The target is 2-amino-4-hydroxy-6-hydroxymethyldihydropteridine pyrophosphokinase from Bacteroidota.

Target sequence: MTNNTTVLGLGSNQGNRIESLKKAVHLLNEKGIIHQTHSSYYETEPWGNHQQPDFINAVIVATTHLDPQQILKEINEIELSMGRTRNIHYGPRTIDIDILFYNQLIIETKLLTIPHPQIQKRKFVLYPLQELIPSYIHPVLQTSIEQLSQLCNDPCRVVKLQWHETVS

Starting minibinder sequence: SESEEVLDYMKFVPRLIFFLIKQYFSVLIKNGGGSSPKARAKRANIVRTIKINRKYWVRLRKKYKRLAAEEAAEAAGGNQ

Predicted structure:
């Protein structure tokens, strides 16, 4: 059986955000997407006066026997189960799970794009990625995560949360 | 939209290429950096990555032109 490496982005801005990320990781493990490393939690600080809650983001490196389409199916099921407490019109999503990388594959279909198309533009993705896999080479851009992080000009401020880094 | 996502990459790739060019000259300038096997290998890899991204940018431009034309035709057809 082939064991594959995938890198997932996690985010939440509703309710107990860190507990939502922990629950998502637990559910991923139950579905055969076994996390190997977990980044610190990162929070986006607002510029000036903001009325909405900040996101908490993290990245995991995981191993799995699932192919990318199967991972997407499991992610959709997890997101639905965690966000189905109200009708879709007014029910916020408690968790966002994105596939960032899968081995060195490049996939460009209507349903799935890997590597995730926004990685190079988002500090809240690049900072946790740089923590875990700074030397990983982006398959399309042929550039390391460390270099992409240096180049990124995202104006959003992202703060690493130190007091939560060892929570289990 | 599909065309907007392609345009975002089209804007990013030139910034990456300029960054890589700066890295190339940084390696060339430092401590006889043009002569060592490690420095030559690093510069060669930078050049390869620039070439890959130049080709990628050409493909993105062609894709963007096709998508933008398709989107414009749909908007004009709605005017009939």
């Amino acid at each position: 059986m082939t064991n594959n490496t995938t890198v997932l982005g996690l985010g939440s801005n509703q309710g107990n955000r860190i507990e939502s990320l922990k629950k998502a990781v637990h559910l991923l493990n139950e579905k055969g997407i076994i996390h190997q490393t977990h980044s610190s939690y990162y929070e986006t600080e607002p510029w000036g006066n903001h009325q909405q809650p900040d996101f908490i983001n993290a990245v995991i490196v995981a191993t799995t026997h699932l192919d990318p389409q199967q991972i997407l199916k499991e992610i959709n099921e997890i997101e639905l189960s965690m966000g189905r407490t109200r009708n879709i019109h007014y029910g916020p999503r408690t968790i966002d799970i994105d596939i960032l990388f899968y081995n060195q594959l490049i996939i460009e279909t209507k349903l799935l794009t890997i590597p995730h198309p926004q990685i190079q533009k988002r500090k809240f993705v690049l900072y946790p990625l740089q923590e875990l896999i700074p030397s990983y080479i982006h398959p399309v851009l042929q550039t390391s995560i460390e270099q992409l992080s240096q180049l990124c000009n995202d104006p959003c401020r992202v703060v690493k949360l130190q007091w939560h880094e060892t929570v289990s | 939209s599909e065309s907007e996502e392609v345009l975002d990459y089209m804007k990013f790739v030139p910034r990456l290429i300029f960054f890589l060019i700066k890295q190339y000259f940084s390696v060339l300038i430092k401590n006889g950096g043009g002569s060592s096997p490690k420095a030559r290998a690093k510069r060669a890899n930078i050049v390869r990555t620039i070439k890959i991204n130049r080709k990628y940018w050409v493909r993105l431009r062609k894709k963007y032109k096709r998508l933008a034309a398709e989107e414009a035709a749909e908007a004009a057809g709605g005017n009939q």

All structures and binding outcomes described here came from computation, and none was measured.

The first candidate made the edits L16H/F19T in the template, meaning the best binder so far, here the starting design. Both positions lay in the binder's first helix, where L16 rested against target L141, T143 and L151, and F19 against target Q147 and L151. The candidate was predicted to bind much more weakly, and it could not be placed reliably on the target. Two polar replacements probably left the target's leucines without nonpolar partners.

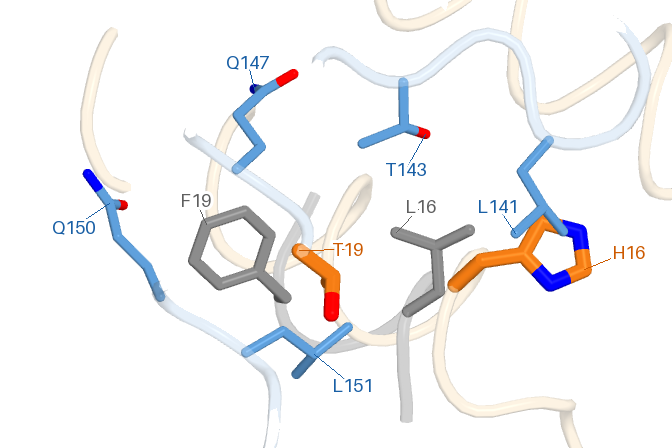
L16H/F19T overlaid on the template's pose, with old side chains in gray, new ones in orange, and target L141, T143, Q147, Q150 and L151 in blue. Each close-up shows one of several predicted models, with close polar atoms joined by dashes; the description keeps to bonds found in a majority of the models.

The next candidate carried F12M/F19H. Binder F12, also in the first helix, sat against target Q120, L141, L148 and L151, sharing that last partner with F19. The predicted effect was strongly negative, and no dependable binding mode emerged. Flexible methionine and the more polar histidine may have covered the leucines less well than two phenyl rings did.

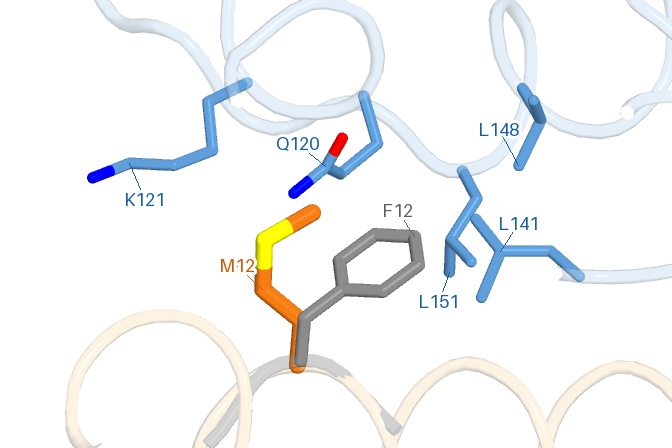
F12M overlaid on the template's pose, among target Q120, K121, L141, L148 and L151.

D8A/L16Y/F19M changed the first helix's D8, which formed a salt bridge with target K121, along with the two residues flanking target L151. This candidate ranked far worse, and its position on the target was uncertain. Alanine could not pair with lysine, and tyrosine may have been too bulky for the leucine's place, but the three edits could not be judged separately.

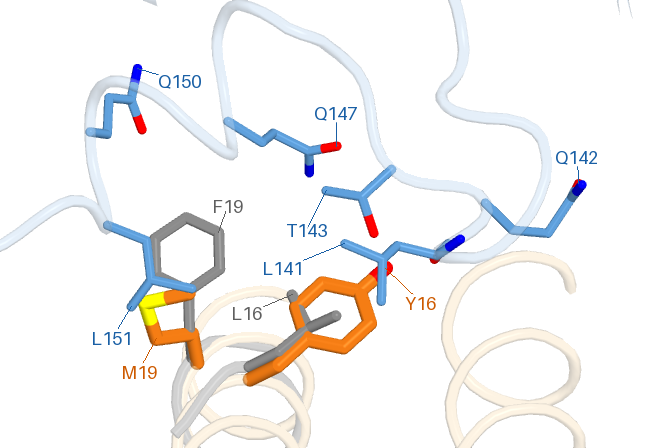
L16Y/F19M superimposed on the template's pose, beside target L141, Q142, T143, Q147, Q150 and L151.

K42E reversed a charge in the binder's second helix, at a residue with no lasting target contact. The edit was computed to be unfavorable, and the complex lost its well-defined arrangement. The contacts did not explain this, though a change in overall charge or in the binder's own fold could have contributed.

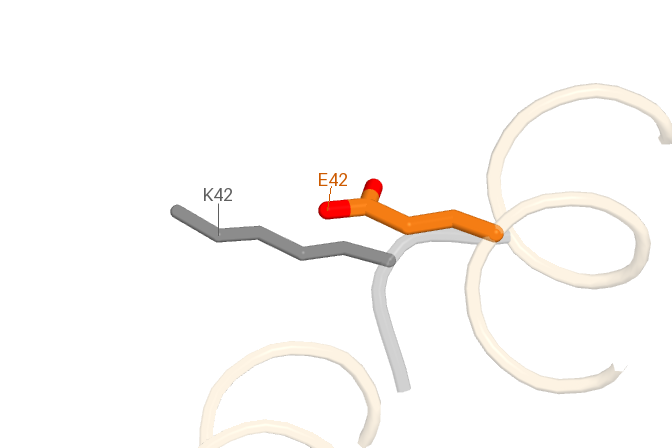
K42E, with no target residue near enough to be drawn.

R15P/L16I altered neighbors in the first helix. Binder R15 hydrogen-bonded to the backbone of target L151, while L16 lay against that residue's side of the site, touching L141, T143 and L151. The modelled interaction got much weaker, with no trustworthy placement. Proline could not supply arginine's hydrogen bond and may have distorted the helix, so the result said little about isoleucine alone.

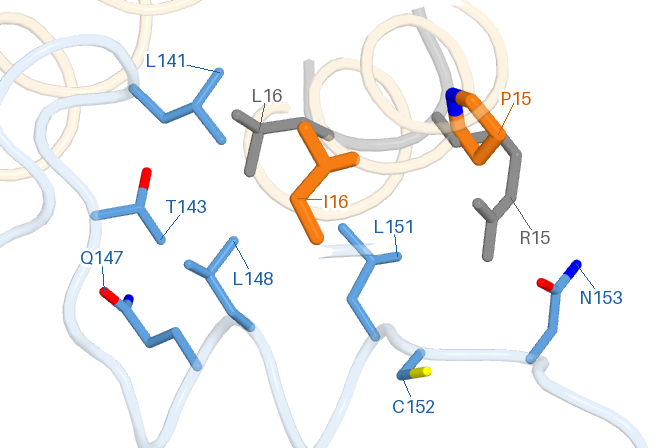
R15P/L16I laid over the template's pose, with target L141, T143, Q147, L148 and L151 to N153.

In R15M/F19Q, the edits fell on the arginine bonded to the target's L151 backbone and the phenylalanine touching target Q147 and L151. The combination was computed to be highly unfavorable and gave no reliable complex. A likely reason was that it mismatched both sites, putting a nonpolar side chain where a hydrogen bond had been and a polar one against leucine.

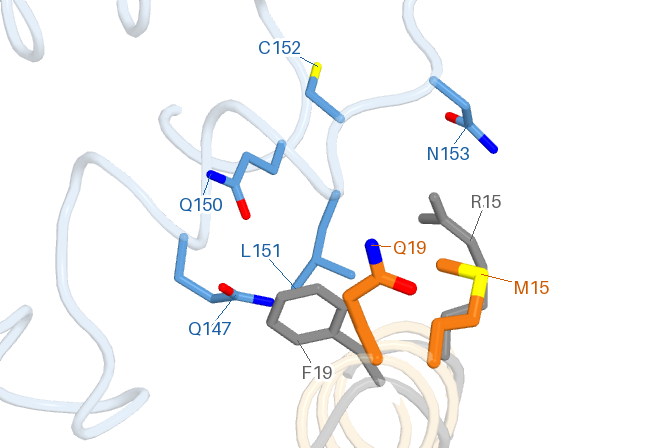
R15M/F19Q near target Q147, Q150, L151, C152 and N153.

Y56L/A75K made two edits in the second helix, where binder Y56 leaned on target V140 and A75 had no regular partner on the target. The candidate ranked better and became the template. L56 kept the contact with V140, and K75 stayed clear of the interface. Leucine plausibly suited the small nonpolar valine, but the added surface lysine could also have accounted for the gain.

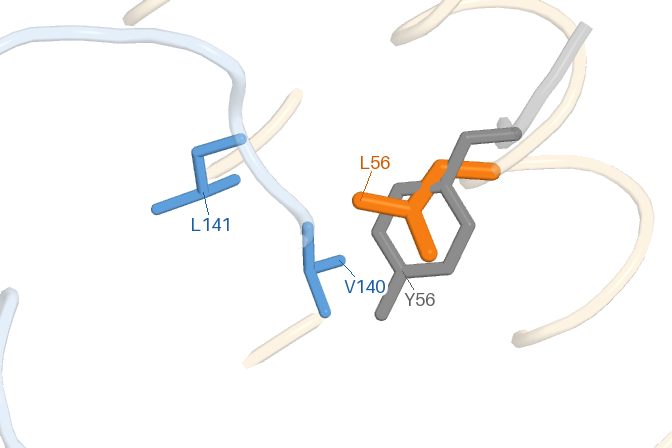
Y56L next to target V140 and L141.

P14V replaced a first-helix proline that made no sustained contact with the target. Binding was predicted to be tighter, and the edit was carried forward. V14 did not engage the target either, but the adjacent binder R15 gained a hydrogen bond to target N153. Since proline lacks the backbone NH that helices use for hydrogen bonding, its removal may have steadied the helix and positioned R15 better.

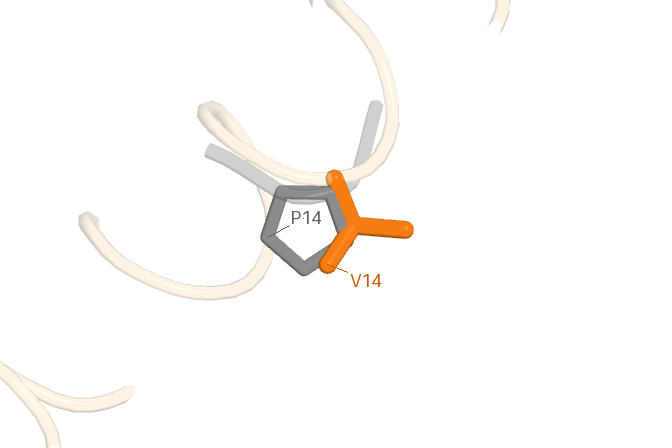
P14V, with no target residue close enough to show.

A41K put a charge at a second-helix position with no persistent target contact. The predicted effect was about neutral, so the template was left as it was. K41 likewise found no partner on the target, which probably explained the indifference.

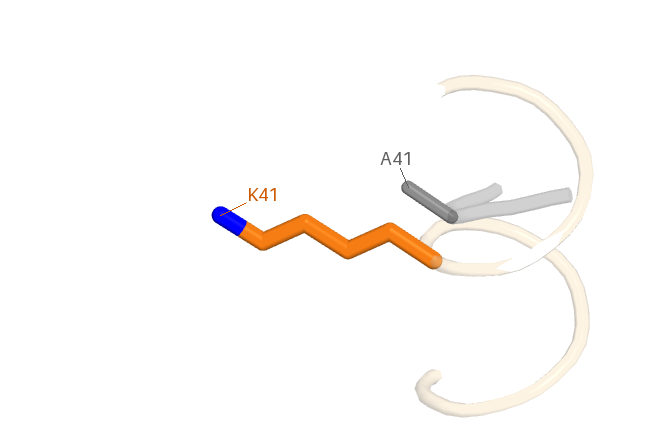
A41K, too far from the target for any of its residues to be drawn.

F12R/N53D touched both helices. In the current template, binder F12 contacted target Q120, L148 and L151, and binder N53 hydrogen-bonded to the backbone of target L141. The candidate ranked much worse, without a credible bound arrangement. Arginine would have brought a charge among leucines, and aspartate lacked the amide NH2 with which asparagine can donate a hydrogen bond. Either change might have been enough.

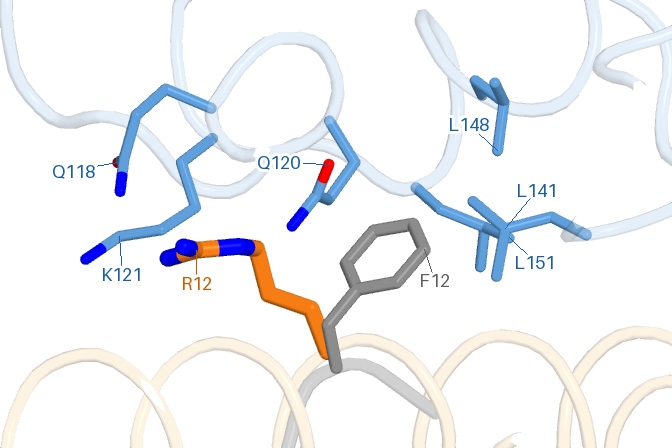
F12R overlaid on the template's pose, with target Q118, Q120, K121, L141, L148 and L151.

The candidate D8Y/L16T/R48H changed the binder's salt bridge partner for target K121, its leucine against target L141, T143 and L151, and R48, a second-helix residue that only grazed target Q142. Its predicted effect was sharply negative, and its placement was unresolved. The loss of a charge pair and a smaller, more polar side chain at position 16 seemed likelier causes than the edit to the marginal R48.

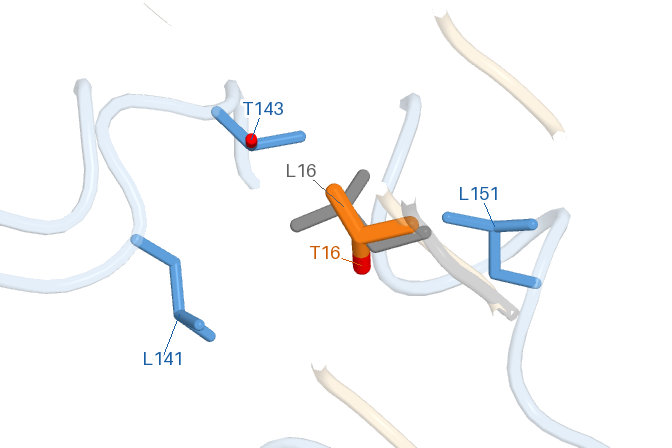
L16T superimposed on the template's pose, facing target L141, T143 and L151.

E5Q/D8E/L16A lay entirely in the first helix. Binder E5 brushed target Q118, D8 paired with target K121, and L16 nestled between target L141, T143 and L151. The modelled interaction became far weaker, and no convincing complex was found. Glutamate preserved the charge at position 8, so suspicion fell mainly on the gap alanine would leave at position 16, although that edit was not isolated.

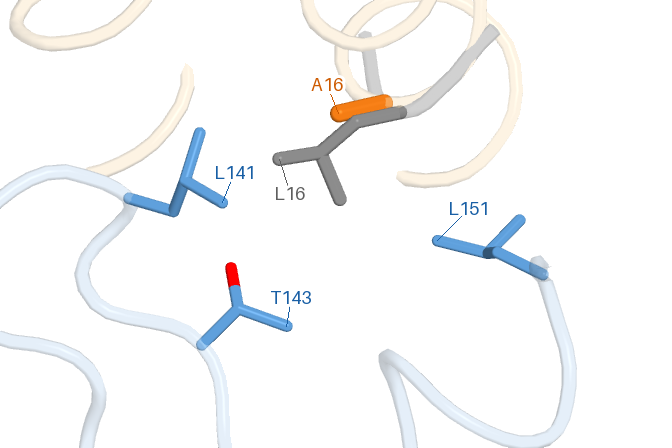
L16A laid over the template's pose, opposite target L141, T143 and L151.

E5A/R48F/N53D replaced two binder residues with only glancing contacts, E5 at target Q118 and R48 at target Q142, together with the asparagine bonded to the target's L141 backbone. This set was computed to be very unfavorable and left the binding mode undefined. It shared N53D with an earlier poorly ranked candidate, which suggested, without proving, that the asparagine's hydrogen bond mattered.

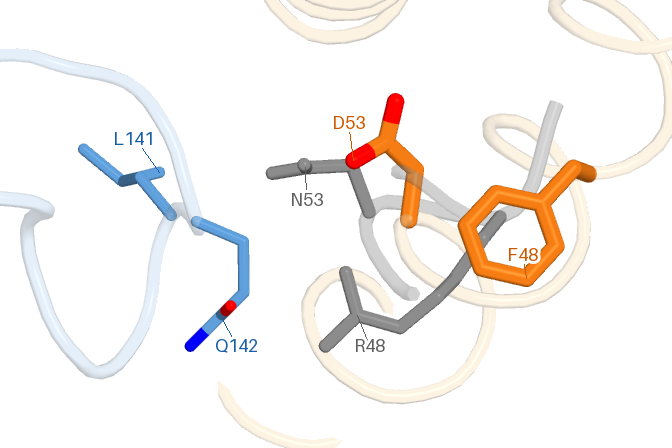
R48F/N53D overlaid on the template's pose, beside target L141 and Q142.

R15K/L16G returned to the middle of the first helix. Binder R15 by now hydrogen-bonded to both target N153 and the L151 backbone, and L16 still met target L141, T143 and L151. Much weaker binding was predicted, with no secure placement. Lysine kept the charge but not arginine's broad hydrogen-bonding group, while glycine removed the nonpolar side chain entirely and probably loosened the helix.

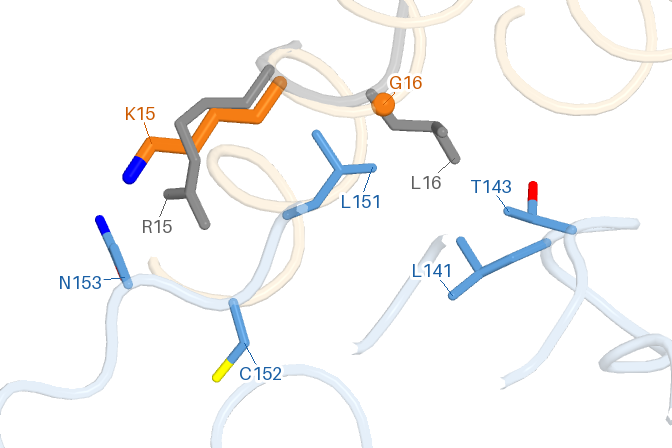
R15K/L16G superimposed on the template's pose, with target L141, T143, L151, C152 and N153.

L16R/F19Y/R48V edited the two binder residues covering target L151 and the arginine at the fringe of target Q142. The candidate ranked far below the template and could not be positioned with confidence. A charged arginine against target L141 and L151 was the most obvious mismatch, though tyrosine's added hydroxyl or the valine may have contributed.

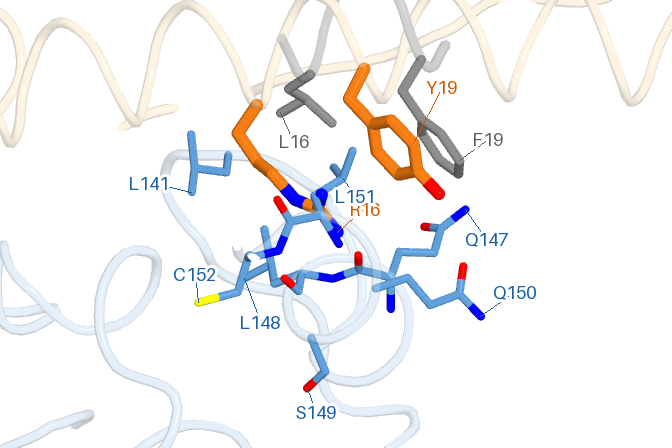
L16R/F19Y laid over the template's pose, near target L141 and Q147 to C152.

S35A removed a hydroxyl from the loop between the binder's helices, where serine had no stable contact with the target. The modelled interaction was essentially unchanged, and the edit was not kept. A35 also stayed off the interface, so a small substitution there presumably had little to disturb.

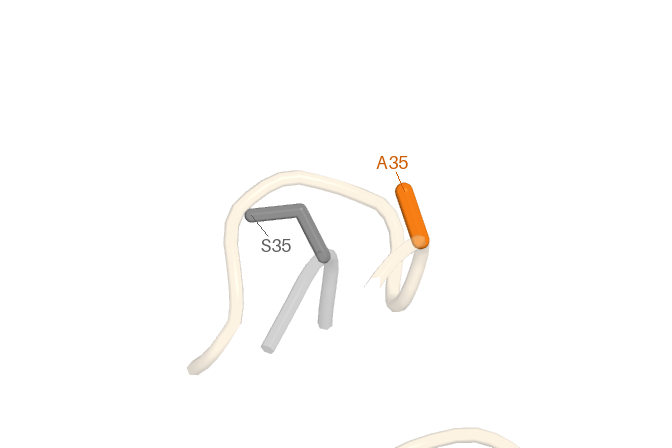
S35A, with no target residue within drawing range.

E5D/P37K/T49I combined the first-helix glutamate that skimmed target Q118 with two second-helix positions: P37, which had no steady partner on the target, and T49, which lay against target Q142. The predicted effect was positive, and the candidate became the template. D5 formed a hydrogen bond to target Q118 and a salt bridge with target K121, I49 kept the contact with Q142, and K37 remained away from the target. The shorter acid may have placed its carboxylate better, and isoleucine may have fitted the nonpolar stem of the glutamine, but no edit could be credited alone.

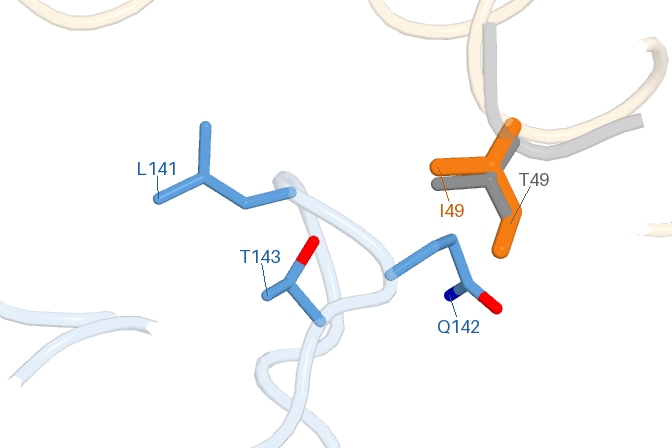
T49I beside target L141, Q142 and T143.

That candidate was the best overall. It carried E5D/P14V/P37K/T49I/Y56L/A75K, ranked far better than the starting design and had a confidently modelled interface.

Final minibinder sequence: SESEDVLDYMKFVVRLIFFLIKQYFSVLIKNGGGSSKKARAKRANIVRIIKINRKLWVRLRKKYKRLAAEEAAEKAGGNQ

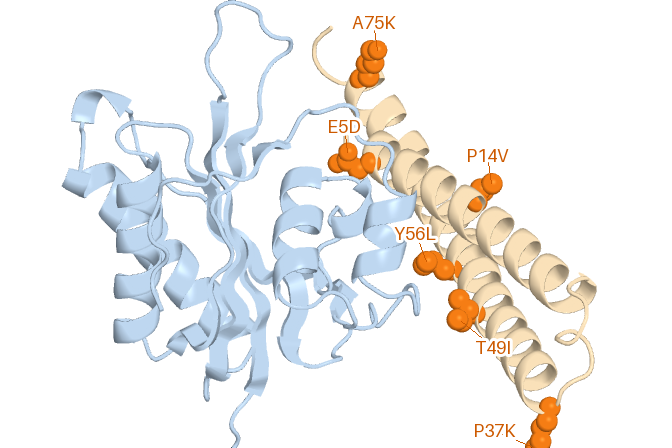
The whole final complex, with the target in pale blue, the binder in pale orange and the side chains that differ from the start as orange spheres.

For this target, the predictions favored a helix presenting large nonpolar side chains to the patch formed by L141, L148 and L151. Binder F12, L16 and F19 filled that role, with Y9 alongside against target Q120 and L141. Every candidate that changed position 12, 16 or 19 ranked far worse, although each carried other edits too, so the evidence supported keeping the group more firmly than any one member.

Around that patch, the predictions favored matched polar partners: acids at binder positions 5 and 8 for target K121, with D5 also bonding to Q118, and arginine at position 15 for target N153 and the L151 backbone. On the second helix, the best model used N53 for the target's L141 backbone, aliphatic I49 and I52 against target Q142, and L56 against target V140. Binder R59 added a salt bridge to target E108, though no edit tested it.

The computed results argued against charged, polar or undersized side chains facing the target's leucines, against giving up R15 or N53, and against proline in the middle of the binding helix. Positions outside the interface also needed care: S35A and A41K made little predicted difference, but P14V was computed to be favorable and K42E unfavorable.